User: The target is quinone oxidoreductase 1 from Actinomycetes: MPRALLYDEFGGIDVLYIGEVPHSEMQPGQVRLSVKAAALNPFDFKMRSGLIPMPATFPHGVGNDVAGIVTEVAAGSTYFNGDPIVAGDEVLGFADQNAIAEDVVLGASQIAPKPAGLSWEVAGGLAVAGLTADACITALNISAADTLGVSAAAGSVGQVFCQLALAKGATVIGSASPANAEFLRQLGVIPVDYTGDIAAQFTFAAPHGLTKFQDNFGRPAIDMALGLGLSPEKVCSIVDHGAVAELGLATPGRYERSASKLSELAHLVASGKLTLNVQARFPLEHFREACELLEARHVRGKVVITF

The starting design is a 72-residue minibinder: DPVDIFKEDLDKLSPEDREKMEANIRIIGNPKKTIQEKRAAFEAAYQVAKESPNEDLVRNVIKHVYRHYYMH

The predicted pose of the binder on its target:
């Protein structure tokens, strides 16, 4: 029987356990994966803690990032480009709170081919951070004319966002802890130390002013960006969604998770044009340590469960 | 008004379904509402879908509301 990370009630890390799950029956348009890697995201502990107001059915799974090997294909299942999906294919994808499992069933539209040269851990951690970052690039309409501020720039979304913005020719100034300054510089990002006077440092780094701001931290960063004179529609937040309606911020909106876009991002990583830092990897049996690391909120990149 | 964020999706619904969904979206998008109140609004929205002759259209609205507020 395949194993999965599960919980039977909302709570802390102590409600998590490894359970056995029967093979899900497949529907037309679905595929089954033998999972090789699946990543944790802040969404996972927010949902487990009851901070996301969605109805939950218990036992409840964990994880929205996955990479693995196709083991079964339902009739008529094809990739986003019409190519047939076959057993043995190496893929990456986005899941629905069920990725941290030995076996998962997904829609064919939720996976893309994994390029050669991409590790399982990077592939298994790319979907959430990559697709979120891409949606924010679109929401802000980033171009080479932009001088961007970015909060929590060393985080999983932040680092991908910064690189996508740099690839468009923008100047990128990112706040993070001092320990992450060299990491940001190696990406081409101008670092700002969030433990100092953040507004003064952004002003110094952007002598002609910021044109746009990506918030990955929360309301204090939003207020700082507005205080520097940015119009609300030039500030995007993935943290404070209430502020979007209240203040008229930019938003990634109702973006659809796209297998085609995921494939594009995966090829950027495979070709070395995009990097995604994997902070740590843990076997399934060490899920508590993985969750503790992520929830400490000081990671630089993805925390990945390996199978 | 949080309804305005989802206008395109709401325009596809029947007037009856739209009215019910707008009520739920206003609760979900209100920062002064508790987690329990928002959960009840999501549950009510799923019930609208189950009772709708256009169930898939209503479920699509719910998906977009959920993704907008919680999936980033």
């Amino acid at each position: 029987m395949p194993r999965a990370l599960l919980y039977d009630e909302f709570g802390g890390i102590d409600v998590l356990y490894i359970g056995e799950v029967p093979h899900s029956e497949m529907q037309p348009g679905q595929v089954r994966l033998s999972v090789k890697a699946a990543a944790l995201n802040p969404f996972d502990f927010k949902m487990r803690s009851g901070l996301i107001p969605m109805p939950a059915t218990f036992p409840h799974g964990v994880g929205n990032d996955v990479a693995g090997i196709v083991t079964e294909v339902a009739a008529g299942s094809t990739y986003f480009n019409g190519d047939p999906i076959v057993a043995g294919d190496e893929v990456l994808g986005f899941a629905d709170q069920n990725a941290i499992a030995e076996d998962v069933v997904l829609g064919a539209s939720q996976i893309a081919p994994k390029p050669a040269g991409l590790s399982w851990e990077v592939a298994g951690g790319l979907a959430v951070a990559g697709l979120t970052a891409d949606a924010c690039i679109t929401a802000l309409n980033i171009s080479a004319a932009d001088t961007l501020g970015v909060s929590a720039a060393a985080g999983s979304v932040g680092q991908v966002f910064c690189q996508l913005a740099l690839a468009k020719g923008a100047t990128v100034i990112g706040s993070a802890s001092p320990a992450n300054a060299e990491f940001l510089r190696q990406l081409g990002v101008i670092p700002v130390d969030y433990t100092g006077d953040i507004a003064a440092q952004f002003t110094f780094a952007a002598p002609h002013g910021l044109t746009k701001f990506q918030d990955n931290f929360g309301r204090p960063a939003i207020d700082m960006a507005l205080g520097l004179g940015l119009s609300p529609e030039k500030v995007c937040s993935i943290v404070d969604h209430g502020a979007v309606a209240e203040l008229g911020l930019a938003t990634p909106g109702r973006y659809e998770r796209s297998a085609s876009k995921l494939s594009e991002l995966a090829h950027l990583v495979a070709s070395g044009k995009l990097t995604l830092n994997v902070q740590a990897r843990f076997p399934l049996e060490h899920f508590r340590e993985a969750c503790e690391l992520l929830e400490a909120r000081h990671v630089r990149g993805k925390v990945v469960i390996t199978f | 008004d949080p309804v305005d964020i989802f206008k395109e999706d709401l325009d596809k619904l029947s007037p009856e379904d739209r009215e019910k969904m707008e009520a739920n979206i206003r609760i979900i998008g209100n920062p002064k509402k508790t987690i329990q109140e928002k959960r009840a609004a999501f549950e009510a929205a799923y019930q609208v879908a189950k009772e709708s002759p256009n169930e898939d259209l209503v479920r699509n609205v719910i998906k977009h509301v959920y993704r907008h507020y919680y999936m980033h």

How does it sit on the target?

Expert: Every structure and binding outcome here is a computational prediction, not an assay result. The binder's third helix lies along the target loop from G50 to P55. Its fourth helix and tail reach target F43, H241 and the stretch from T251 to R257, while its first helix meets target R254.

User: Explain briefly how E8D/F42D/Y66R changes binding.

Expert: It sharply erodes predicted binding. Binder F42 originally rests on target P53, M54 and P55, Y66 on target F43 and M54, and E8 pairs with target R254. No reliable pose emerges, plausibly because charges suit that greasy patch poorly. The starting design remains the template for further changes.

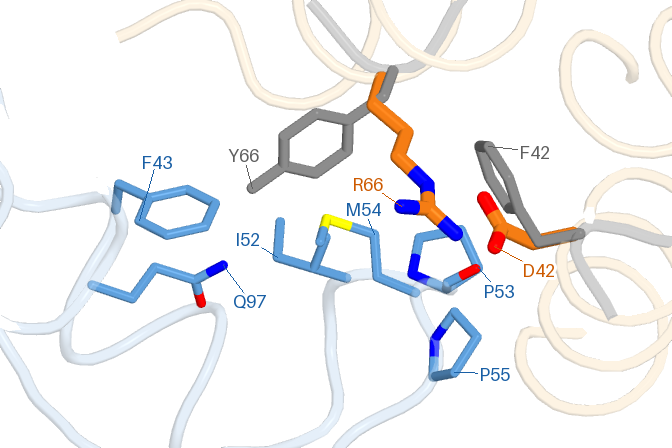
F42D and Y66R near target F43, P53 and M54, with old side chains gray, new ones orange and target residues blue. Only one of the repeated predictions is pictured each time, with dashes for its possible hydrogen bonds; the discussion ignores those that don't recur across predictions.

User: What happens to binding in the R39H/Y46K/R67E design?

Expert: It likely drops steeply. In the template, R39 hydrogen-bonds to the target backbone at G50, I52 and M54, Y46 covers target M54 and P55, and R67 sits beside target R257. This design cannot be placed with confidence, so the cause is unclear.

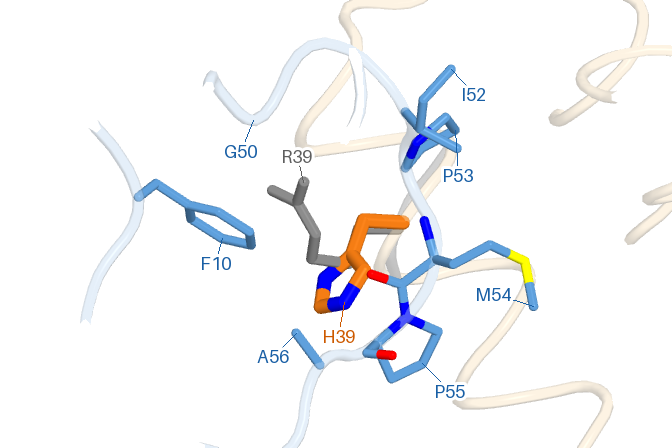
R39H, overlaid on the template's pose, near target G50, I52 and M54.

User: How's binding affected by F42L/H68S?

Expert: Very negatively, by prediction, leaving no dependable pose. The changes remove one ring from target P53 to P55 and another from target T251 and G253. Smaller side chains may leave those surfaces poorly covered.

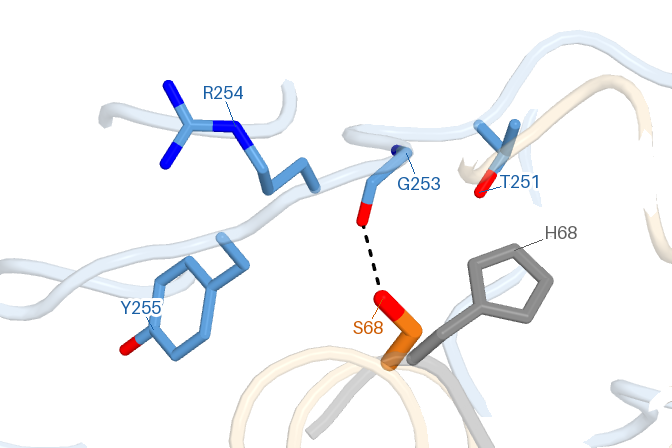
H68S beside target T251 and G253.

User: Describe how I5V/H64D changes binding.

Expert: It leaves predicted binding about as is. Binder V5 keeps the backbone hydrogen bond to target R254. D64 gains a salt bridge to that arginine but trades a hydrogen bond with target E256 for a like-charge encounter, so the effects may cancel. The template stays.

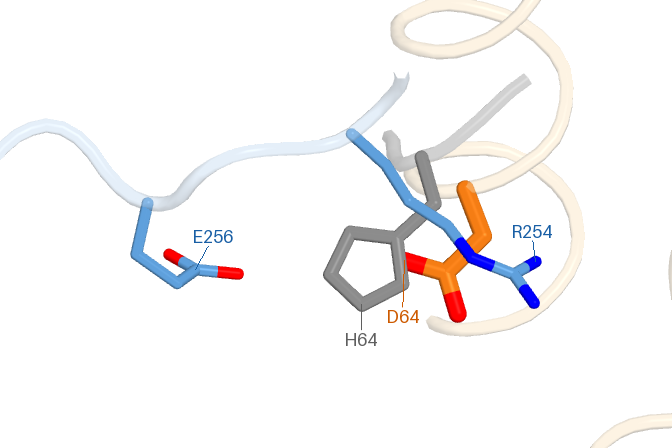
H64D with target R254 and E256.

User: What happens to binding with F42H/Y69Q?

Expert: It likely goes down. Binder H42 still touches target P53 to P55, and Q69 keeps the backbone hydrogen bond to target H241, so the contacts don't explain the drop. Histidine may be too polar for that patch.

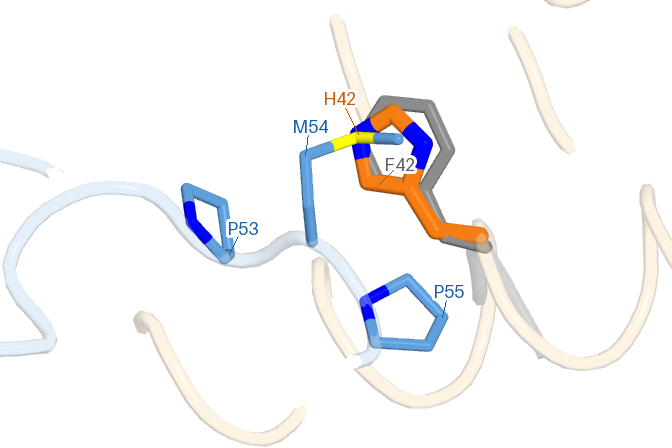
F42H beside target P53, M54 and P55.

User: How's binding affected by Y46F/R67Y?

Expert: Positively, in the prediction. Binder F46 covers target M54 and P55 without needing a hydroxyl. Y67 still lies against target R257, but offers a hydrogen bond where arginine brings a second positive charge, which plausibly relieves repulsion. This design becomes the template.

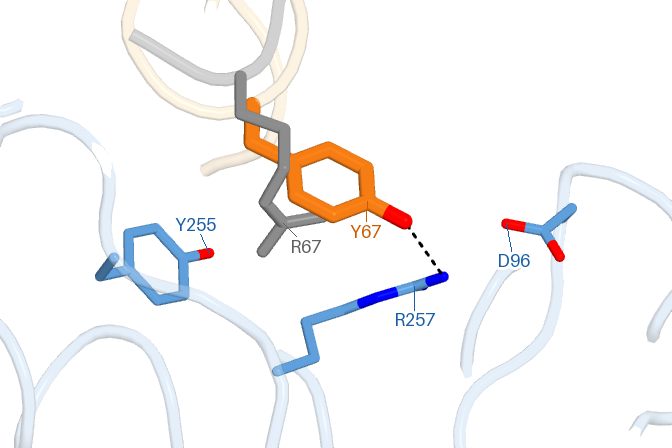
R67Y near target D96, Y255 and R257.

User: How does K38L/Y70M change binding?

Expert: It is expected to weaken binding greatly. Binder K38 leans on target P53, and Y70 on target I52 and P53. No trustworthy pose results; the lost ring may matter, but neither change is tried alone.

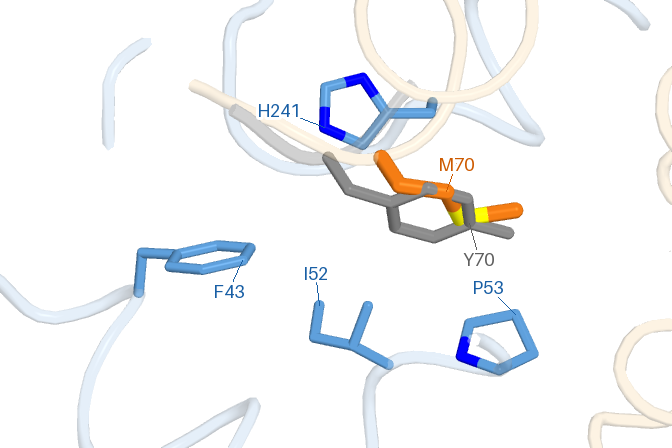
Y70M with target F43, I52 and P53.

User: What happens to binding in the F42Y/Y66I design?

Expert: It likely goes up. Binder I66 gives up a hydrogen bond to target Q97 but adds target I52 to its contacts with F43 and M54, suggesting that a branched hydrophobic side chain fits well. Y42 touches only target P53, and binder K63 gains a salt bridge to target D96. Either change could be responsible, and both enter the template.

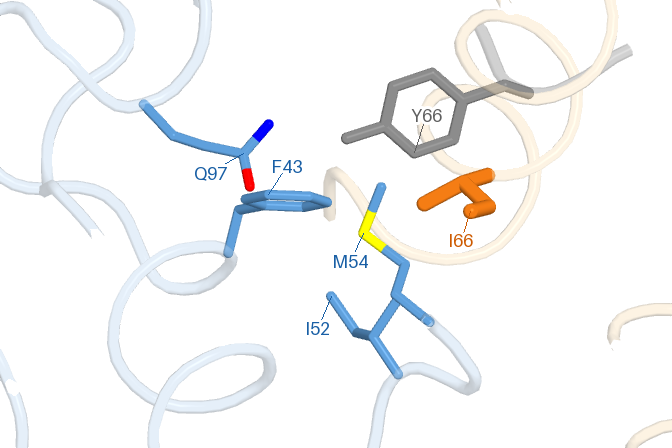
Y66I among target F43, I52, M54 and Q97.

User: How's binding affected by D9T/F46V?

Expert: Negatively, as modelled. Binder D9 forms a salt bridge with target R254, and F46 reaches target M54 and P55, whereas neither replacement holds a lasting contact. Binder I5, F6 and E8 also lose contacts with R254, so the first helix may loosen.

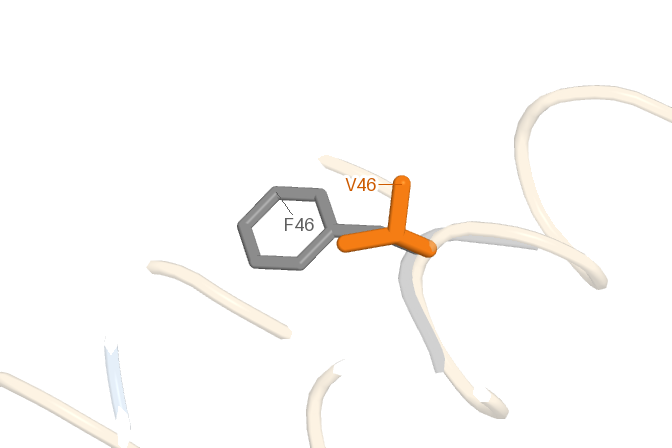
F46V, with the template overlaid on the new pose and no target residue near enough to draw.

User: Explain how N24F/I35L/H64F changes binding.

Expert: It boosts predicted binding. Binder L35 settles against target L51 and P53, where the template's I35 has no stable contact. F64 stays against target R254 despite losing histidine's hydrogen bond, and position 24 makes no consistent target contact either way. Better hydrophobic packing may explain the gain, and all three changes join the template.

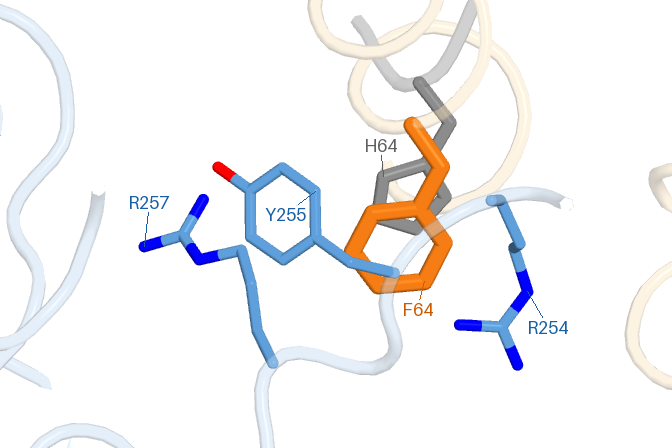
H64F near target R254, Y255 and R257.

User: What happens to binding with Y42W/M71Q?

Expert: It likely stays put. Binder W42 covers target P53 to P55 as tyrosine does. Q71 retains the backbone hydrogen bond to target F43 and contact with target V128, exchanging other packing for a hydrogen bond to target N64. The trade looks even, and the template stands.

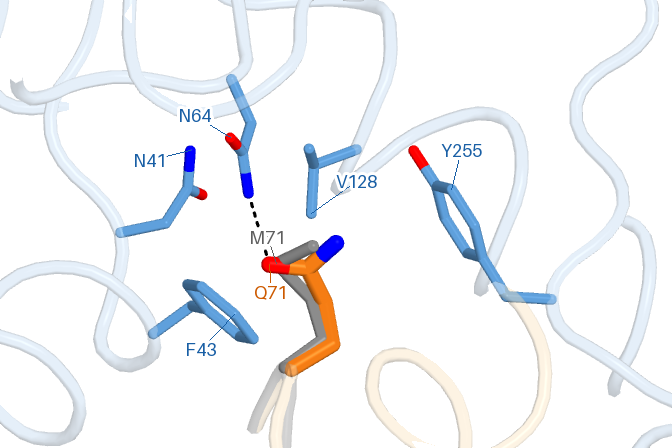
M71Q among target F43, N64 and V128.

User: How's binding affected by Y69T/Y70D?

Expert: Very negatively, according to the prediction. In the template, Y69 rests on target H241 and Y70 on target F43, I52 and P53. No convincing pose remains, perhaps because both rings are gone and aspartate brings charge to a hydrophobic surface.

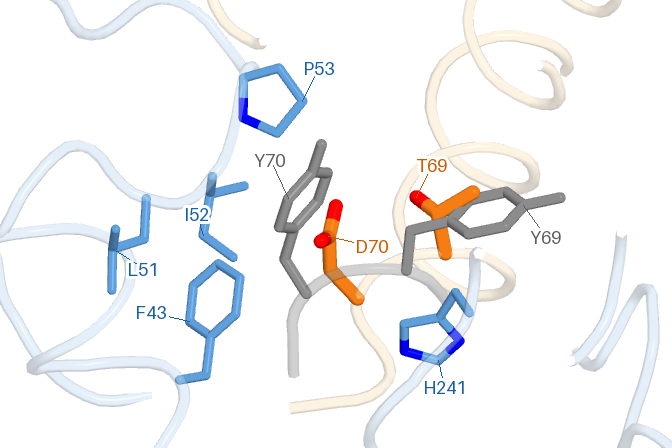
Y69T and Y70D near target F43, I52, P53 and H241.

User: Say briefly how R39L/K63E changes binding.

Expert: It erodes computed binding. Binder L39 touches target P53 and M54 but lacks arginine's hydrogen bond to the target G50 backbone. E63 pairs with target R257 yet puts a negative charge beside target D96, lysine's former partner. That repulsion may contribute, as may binder Y42 losing target P53 and binder I66 losing target F43.

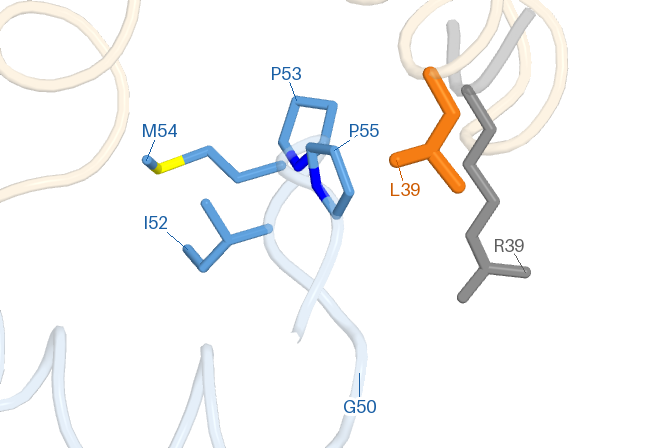
R39L beside target G50, P53 and M54.

User: What happens to binding in the I5V/D9N/R39A design?

Expert: It likely holds about level, so the template stays. Binder V5 keeps only target T251, N9 swaps the salt bridge with target R254 for contact with target Y255, and A39 keeps target P53 without the bond to G50. Those polar links appear dispensable here, perhaps offset by new packing from binder F64 and H68.

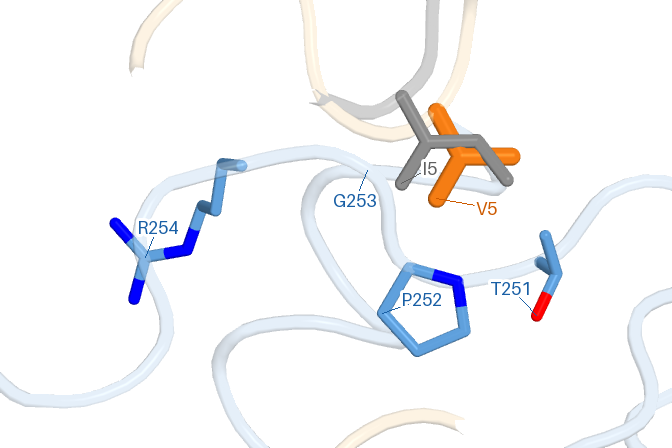
I5V near target T251, G253 and R254.

User: Which design is best overall?

Expert: The one carrying N24F/I35L/F42Y/Y46F/H64F/Y66I/R67Y, which has a confidently modelled interface and far better predicted binding than the start.

Its sequence is: DPVDIFKEDLDKLSPEDREKMEAFIRIIGNPKKTLQEKRAAYEAAFQVAKESPNEDLVRNVIKFVIYHYYMH

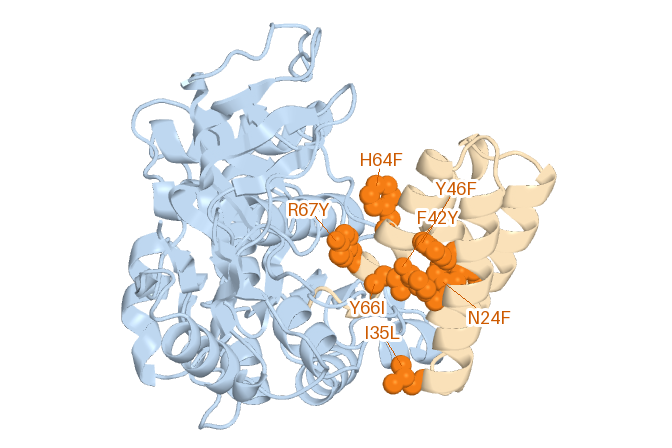
The final complex, with the target pale blue, the binder pale orange and side chains that differ from the start as orange spheres.

User: What does this target want from a binder?

Expert: The predictions favor hydrophobic cover over target F43 and L51 to P55. On the binder, that means leucine at 35, phenylalanine, tyrosine or tryptophan at 42, isoleucine at 66 and tyrosine at 70. They also favor neutral Y67, which ends up hydrogen-bonded to target N64 and D96, and K63 paired with that same aspartate.

Binder I5, F6, D9 and F64 surround target R254, with some room for substitution. Binder H68 and Y69 set rings against target H241, while M71 and H72 hold the tail against target F43 and T132.

Because the changes come in groups, single-position preferences are inferences. Still, the predictions argue against charge at binder 42, 66 or 70, an acid facing target D96, and shrinking or removing the rings at binder 42, 46 and 68 to 70.